Engineer: The target is a D-isomer specific 2-hydroxyacid dehydrogenase catalytic domain-containing protein from Pentapetalae, possibly just one domain of it: MEAIGVLMMCPMSDYLETQLEKRFNLFKLWNFPEKNEFLKSNANSVRAVVGNATAGASAELIESLPKLEIVSSFSVGLDKVDLGKCREKGIRVTNTPDVLTDDVADLAIGLMLATLRGLCECDRYVRSGGWKKGDFKLTTKV

The starting nanobody, numbered sequentially along its chain, is: QVQLVESGGGLVQAGGSLRLSCAASGSISRIFMMGWYRQAPGKQRELVAAIFSSGSIFYADSVKGRFTLSRDNAKNTVYLQMNSLKPEDTAVYYCNVIDDDAYWGQGTQVTVSS

Predicted starting complex, target first:
């Protein structure tokens, strides 16, 4: 199983953190006092950003992560995510309409895996480089 | 290799019912999630319903109360019972199964006529 780099922008639930660590190479941004040094060393490893209503993905951050494929925000709104930049670069954005529960975390992880580890219906070697662009959208009212 | 066998799609009049099934076989370690996405022409692919290894089930708001997802763990099979179908449910429905990787079915067409 290939290790996929995930950048977690701020502390959230212990369950979410544990489940991300199980499946990904999890970078916790709050453990890196020098953000620029983190980016120099790790930017090409990061394929997903996990944030919330207070810590998202600015245009500057998105530009600094050349391999970024998905931004998963645990927030009703997406005010902290530069949606224009995401669309320009083909980056998918998901959000949740609710409090971060274990079930909401599992749903978000499922969407991330579907985006980052998707295979075409034939087999692994036949999948397109363009996994059905743009458009996993979680819009639910609970 | 993982193989997904989808069935149950077709043409139905509004108010009718269909039942989709998706059986997963092959080299599957431990299933984290099984469920269904759908995509209508010109629209984004959206998650319809998913059941997780915890037993929790998610439904999109547009299908709550009309669709029921169930799972047969012995057969690694998930079923989507689709009742009270509406023209806006018309789409290609894709089975999605996740262990450590995500697997997709080839899609099955559901068409709901008025």
């Amino acid at each position: 199983m290939e290790a996929i780099g995930v950048l977690m922008m701020c502390p959230m639930s212990d369950y979410l953190e544990t489940q991300l660590e199980k499946r990904f190479n999890l970078f916790k941004l709050w453990n890196f006092p020098e953000k620029n040094e983190f980016l120099k060393s790790n930017a090409n490893s990061v394929r997903a950003v996990v944030g919330n209503a207070t810590a998202g993905a600015s245009a500057e951050l998105i530009e600094s992560l050349p391999k970024l494929e998905i931004v998963s925000s645990f927030s009703v709104g997406l005010d902290k995510v530069d949606l224009g930049k995401c669309r320009e670069k083909g980056i998918r954005v998901t959000n949740t309409p609710d409090v971060l529960t274990d079930d909401v975390a599992d749903l978000a992880i499922g969407l991330m895996l579907a985006t980052l580890r998707g295979l075409c219906e034939c087999d692994r070697y036949v999948r397109s480089g363009g996994w059905k662009k743009g458009d996993f959208k979680l819009t639910t009212k609970v | 290799q993982v193989q997904l066998v989808e069935s149950g799609g077709g043409l139905v009049q509004a108010g009718g019912s269909l039942r989709l099934s998706c059986a997963a076989s092959g080299s599957i370690s431990r299933i984290f999630m099984m469920g269904w996405y759908r995509q209508a022409p010109g629209k984004q692919r959206e998650l319809v319903a998913a059941i997780f290894s915890s037993g929790s089930i998610f439904y999109a708001d547009s299908v709550k109360g009309r669709f029921t997802l169930s799972r047969d763990n012995a057969k690694n099979t998930v079923y989507l019972q689709m009742n009270s179908l509406k023209p806006e449910d018309t789409a290609v429905y894709y089975c999605n199964v996740i262990d450590d990787d995500a697997y997709w079915g080839q899609g099955t067409q559901v068409t709901v006529s008025s």

Analyst: Every structure and binding effect discussed here is a computed prediction, not a measurement.

Engineer: The first mutant combines F32D, F52T and D101Y. In the binder, Phe32 of CDR1 rests on target Arg23, Asp106, Ile109 and Leu113, Phe52 of CDR2 meets target Asp106 and Leu107, and Asp101 of CDR3 forms a salt bridge with target Arg117. What happens?

Analyst: The calculation strongly disfavors it and finds no reliable pose. Losing two rings and a salt bridge could be costly, but no single swap can be blamed. The starting design remains the reference.

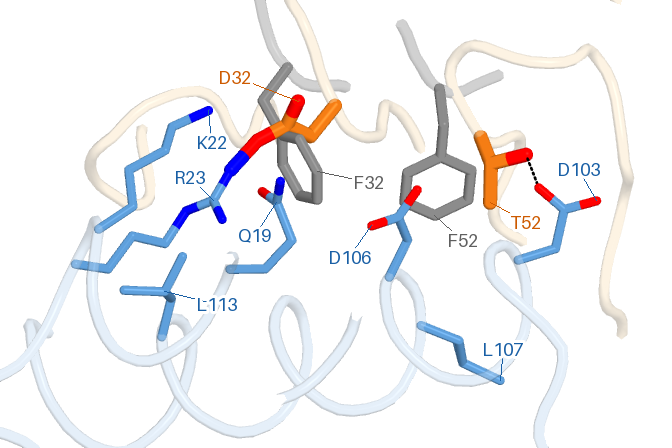
F32D and F52T near target Arg23, Asp106 and Leu107, with old side chains gray, new ones orange and target residues blue. Only one of the repeated predictions is pictured each time, with dashes for its possible hydrogen bonds; a bond that most other predictions lack is treated as absent in the text.

Engineer: What about A102D? Binder Ala102 makes backbone-to-backbone hydrogen bonds with target Arg117 and Leu119.

Analyst: It is heavily disfavored, with no dependable placement. Such close backbone pairing may leave little room for a larger, charged side chain.

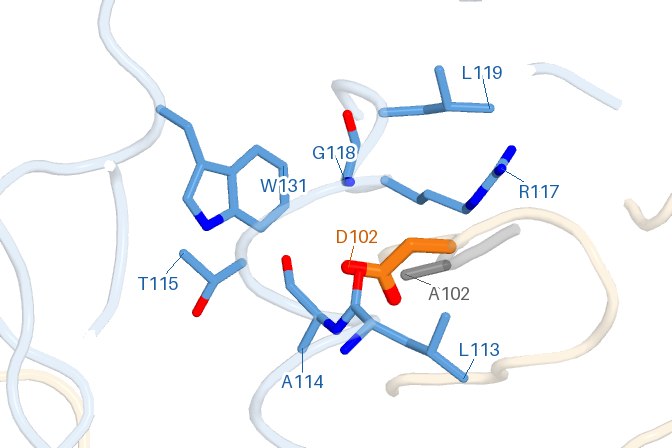
A102D laid onto the reference pose, near target Arg117, Gly118 and Leu119.

Engineer: F32Y adds a hydroxyl to the binder ring lying on target Arg23, Asp106, Ile109 and Leu113.

Analyst: The calculation comes down hard against it, and the pose is uncertain. Perhaps the site is too snug or too nonpolar for the hydroxyl.

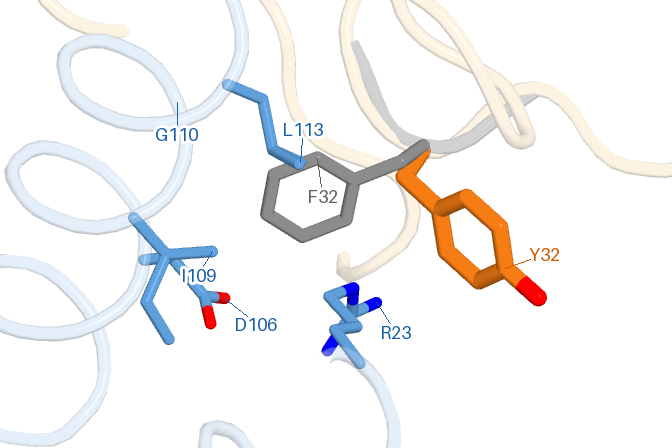
F32Y laid onto the reference pose, near target Arg23, Ile109 and Leu113.

Engineer: And F52V, replacing the binder ring against target Asp106 and Leu107?

Analyst: This one is favored and becomes the reference. Val52 keeps both contacts and adds target Asp103. The pose shifts, bringing binder Phe32 onto target Gly110, and binder Met33 onto Leu107 and Gly110. A smaller side chain probably lets CDR1 settle closer to that helix.

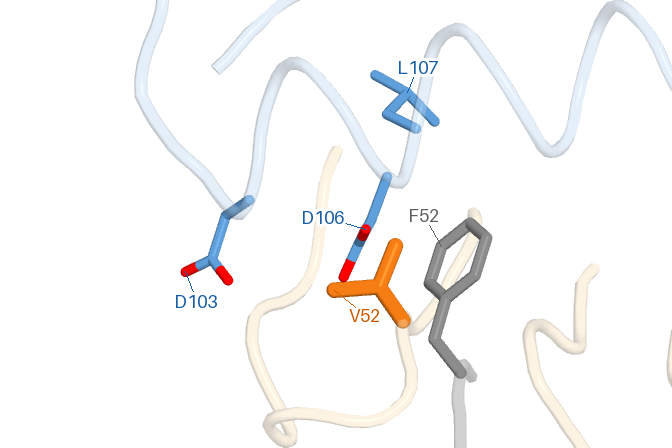
F52V beside target Asp103, Asp106 and Leu107.

Engineer: How does Y103F fare? Binder Tyr103, in CDR3, leans on target Leu119.

Analyst: The calculation is about indifferent, so the reference stands. Phe103 still meets Leu119, while a shift in pose takes binder Phe32 off target Leu113. The hydroxyl seems dispensable.

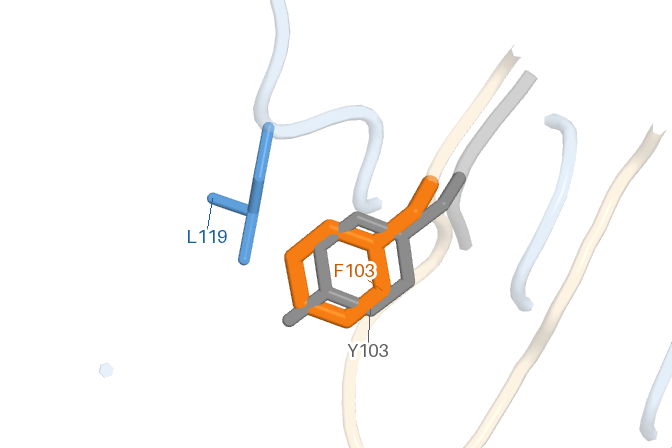
Y103F beside target Leu119.

Engineer: Take F32N, F58L and D100K together. Binder Phe32 covers target Arg23, Asp106, Ile109, Gly110 and Leu113. Phe58, in CDR2, covers target Asp103, Val104, Leu107 and Val142. Asp100, in CDR3, has a backbone hydrogen bond to target Arg117.

Analyst: The trio is strongly disfavored and yields no trustworthy pose. Removing two broadly contacting rings is a plausible cause, though the effects cannot be separated.

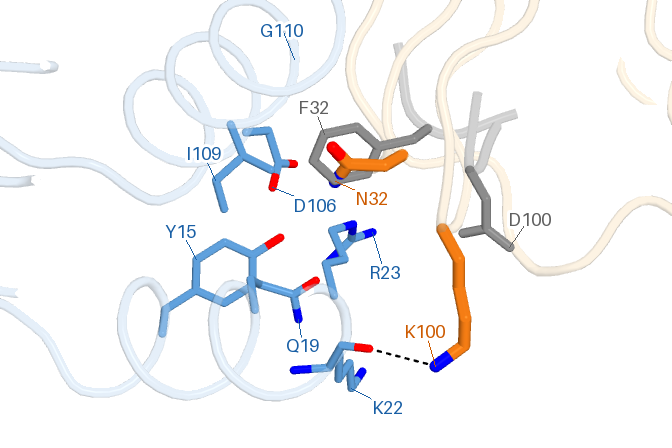
F32N and D100K, with target Arg23, Asp106 and Ile109.

Engineer: What of S56T with D100R? Binder Ser56, in CDR2, hydrogen-bonds to target Asp103, and binder Asp100 has that backbone bond to Arg117.

Analyst: The calculation favors the pair, and both enter the reference. Thr56 preserves the bond to Asp103, while Arg100 lies against target Met1 and gives up the Arg117 bond. These contacts do not clearly explain the gain or show which swap supplies it.

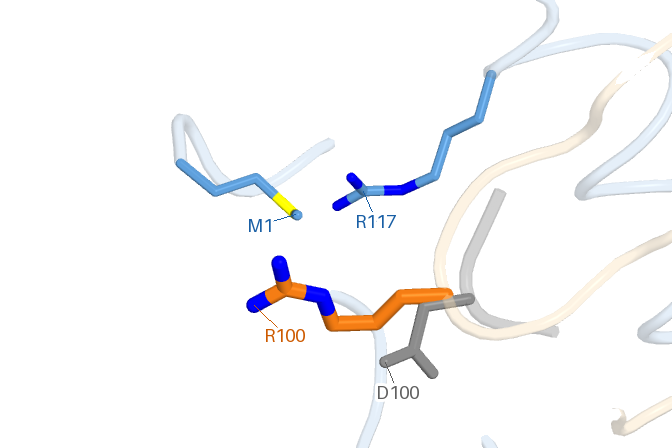
D100R near target Met1 and Arg117.

Engineer: F58Q puts an amide where the binder's ring spans target Asp103, Val104, Leu107 and Val142.

Analyst: It is disfavored by a wide margin. Gln58 retains only Leu107. The pose moves, binder Met33, Val52 and Ala102 each lose a contact, and binder Arg30 approaches the like charges of target Lys22 and Arg23. Glutamine likely cannot replace a flat ring on this mostly hydrophobic patch.

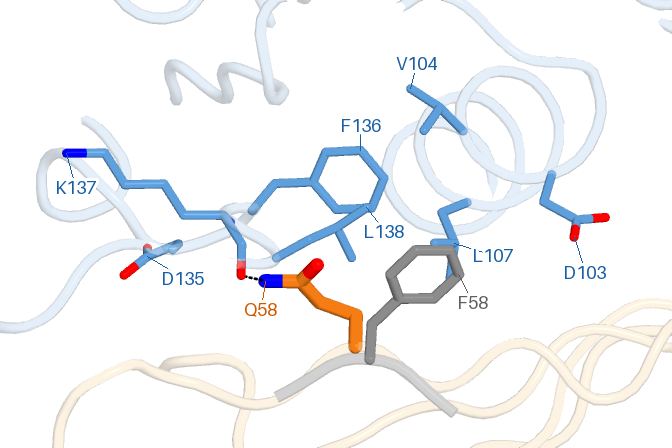
F58Q with target Asp103, Val104 and Leu107.

Engineer: Binder Ala50, in CDR2, only grazes target Leu107. What does A50W do?

Analyst: The calculation strongly disfavors it. Trp50 reaches target Leu107 and Gly110, and the shifted pose adds hydrogen bonds elsewhere. But binder Phe32 leaves Gly110 and Leu113, and Met33 leaves Leu107. The bulky ring appears to wedge CDR1 away.

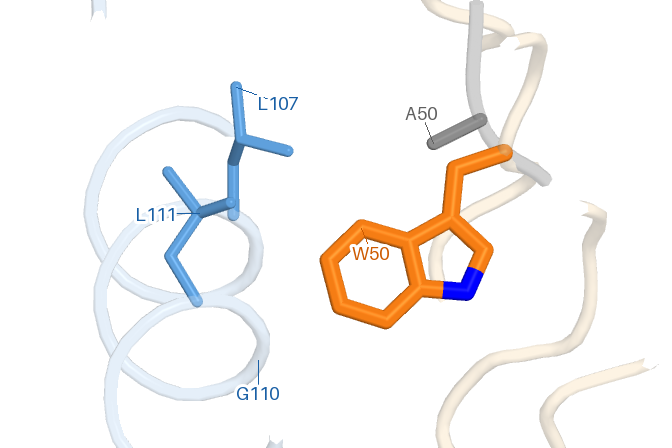
A50W with target Leu107, Gly110 and Leu111.

Engineer: Consider F58N plus D101E. Binder Phe58 sits on the patch around target Val104, and binder Asp101 pairs with target Arg117 and touches Leu119.

Analyst: This mutant is also heavily disfavored. Asn58 holds only target Leu107, and Glu101 trades the salt bridge for contact with target Met1. The shrunken patch echoes F58Q, but either swap could contribute.

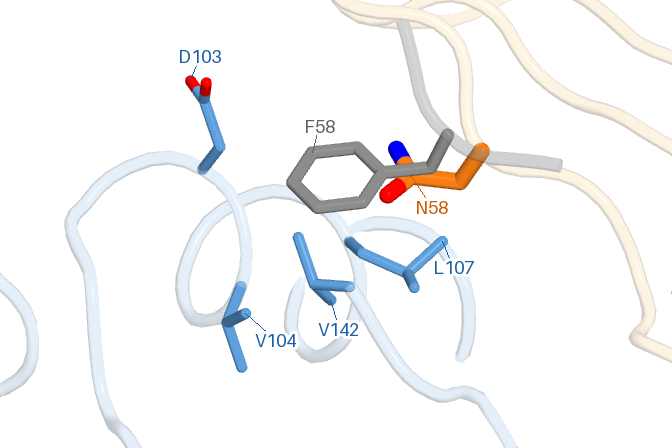
F58N with target Val104, Leu107 and Val142.

Engineer: And M33Y, where the binder's methionine lies on target Leu107 and Gly110?

Analyst: It is disfavored by the calculation. Tyr33 keeps both contacts, but binder Phe32 loses target Gly110 and Leu113, and binder Ile98 loses Ala114. A rigid ring may prop its neighbors off the helix.

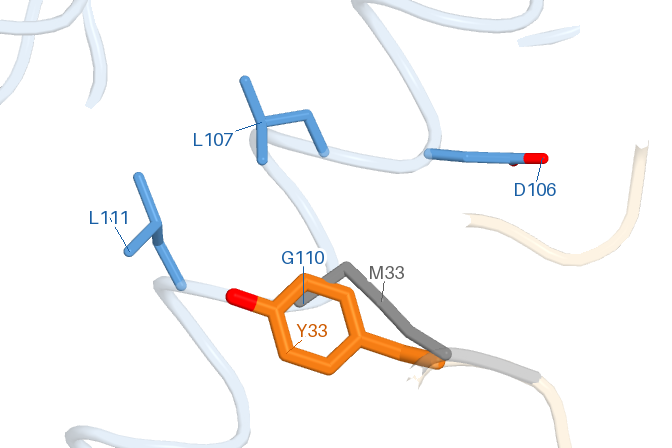
M33Y with target Leu107 and Gly110.

Engineer: Suppose M33P joins F58N, changing two binder residues that both touch target Leu107.

Analyst: The combination is sharply disfavored, with no credible pose. Proline could distort CDR1 while asparagine uncovers the hydrophobic patch, but neither is isolated here.

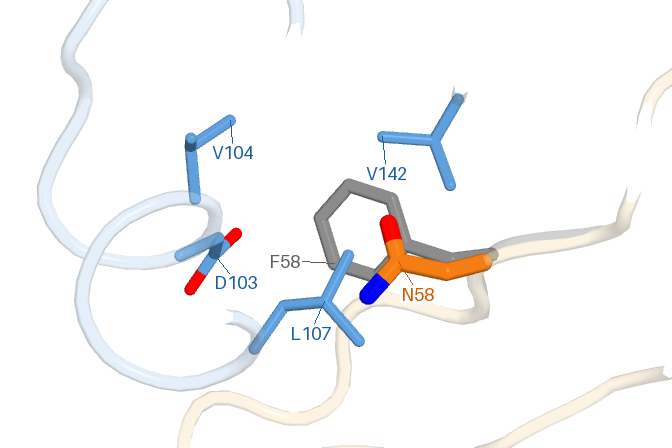
F58N laid onto the reference pose, near target Val104, Leu107 and Val142.

Engineer: How about F32K with F58Y? These are the binder rings on target Ile109 and Leu113, and on Val104 and Val142, respectively.

Analyst: The calculation weighs heavily against them and cannot place the binder reliably. Lysine near target Arg23 may be enough to explain that, so tyrosine at 58 remains an open question.

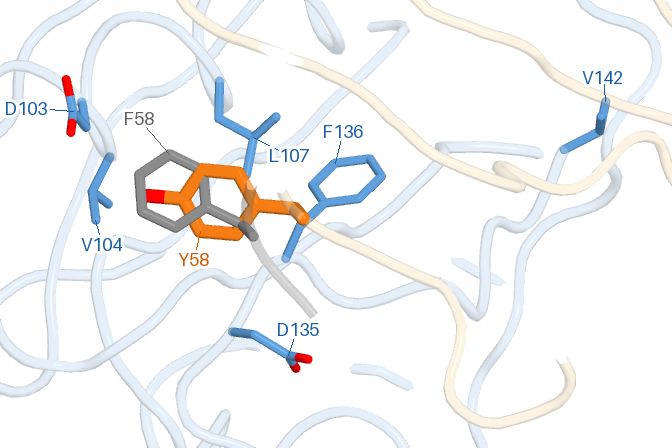
F58Y with target Val104, Leu107 and Val142.

Engineer: Now take T56K, N96V and Y103F. Binder Thr56 hydrogen-bonds to target Asp103. In CDR3, Asn96 just brushes target Ala114, and Tyr103 now skims target Cys120.

Analyst: The set is favored, and all three pass into the reference. Lys56 touches Asp103 without the hydrogen bond, Val96 has no consistent target contact, and Phe103 meets target Leu119. Binder Met33, Tyr37 and Val52 each lose a contact. Charge attraction between Lys56 and Asp103 might help, but the contacts leave the gain unexplained. Y103F alone was neutral on an earlier reference.

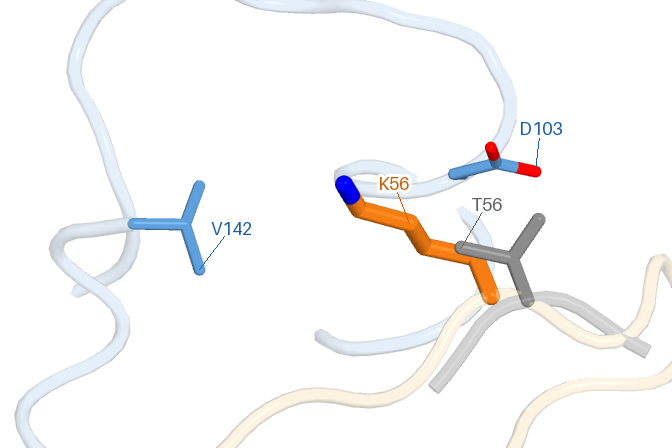
T56K with target Asp103 and Val142.

Engineer: What does M33Q bring? Binder Met33 now touches only target Gly110.

Analyst: The calculation disfavors it. Gln33 hydrogen-bonds to the backbone of target Asp106, and binder Ser53 also bonds to that residue. Yet binder Phe32 and Ile98 lose the same contacts as with M33Y. Methionine seems to support nearby packing better than either replacement.

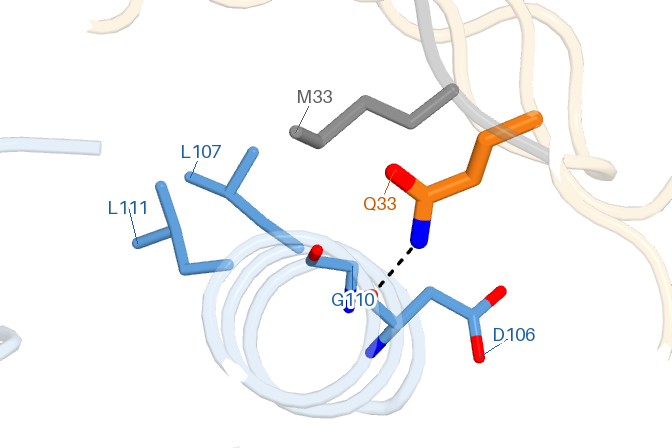
M33Q with target Asp106, Leu107 and Gly110.

Engineer: And F32R with R100G? Binder Phe32 spans target Arg23 and the helix from Asp106 to Leu113, while binder Arg100 touches target Met1.

Analyst: They are strongly disfavored, with no convincing pose. Arginine brings charge to a partly hydrophobic site, and glycine may loosen CDR3. Either could matter.

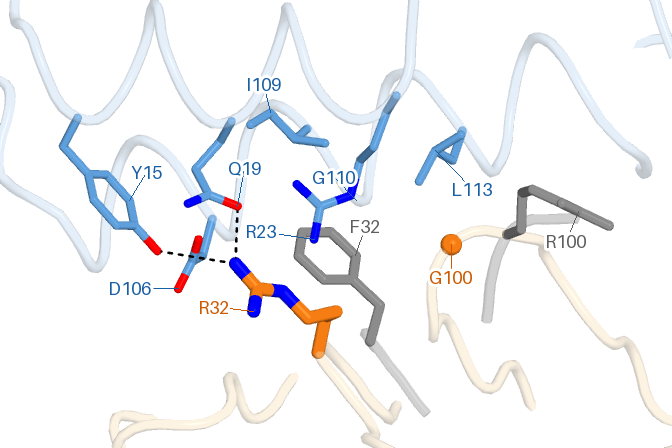
F32R and R100G, with target Arg23, Ile109 and Leu113.

Engineer: Which design comes out best overall?

Analyst: The one carrying F52V, S56K, N96V, D100R and Y103F. The calculation favors it greatly over the start, with moderate confidence in its interface: QVQLVESGGGLVQAGGSLRLSCAASGSISRIFMMGWYRQAPGKQRELVAAIVSSGKIFYADSVKGRFTLSRDNAKNTVYLQMNSLKPEDTAVYYCVVIDRDAFWGQGTQVTVSS

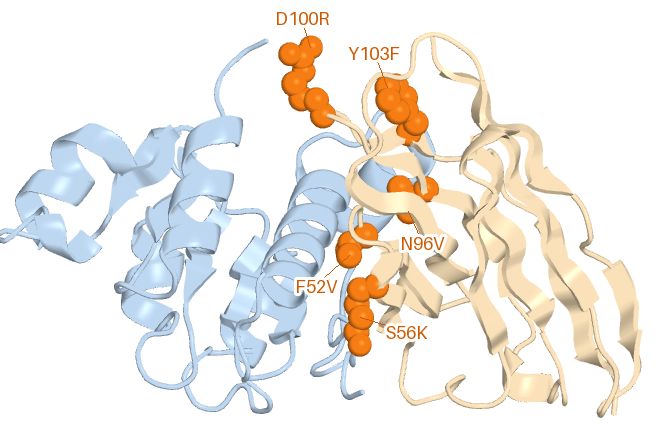
The final complex, target pale blue and binder pale orange, with side chains that differ from the start as orange spheres.

Engineer: What does this target want from a binder?

Analyst: The predictions favor close, largely hydrophobic packing along the target helix from Asp103 to Ala114. Binder Phe32 covers Ile109, Gly110 and Leu113, and Phe58 covers Val104, Leu107 and Val142, supported by binder Met33, Leu47, Ile98 and Trp104. Around these, they favor small residues at binder 50 and 102, the latter pairing its backbone with target Arg117 and Leu119, and valine over phenylalanine at 52. Lys56, Val96 and Arg100 belong to favored combinations, without individual credit, and either ring suits binder 103.

They argue against replacing Phe32, even with tyrosine, and against an amide at 58, tryptophan at 50, aspartate at 102, and tyrosine or glutamine at 33. New contacts are not predicted to pay off when they come with poorer packing on that helix.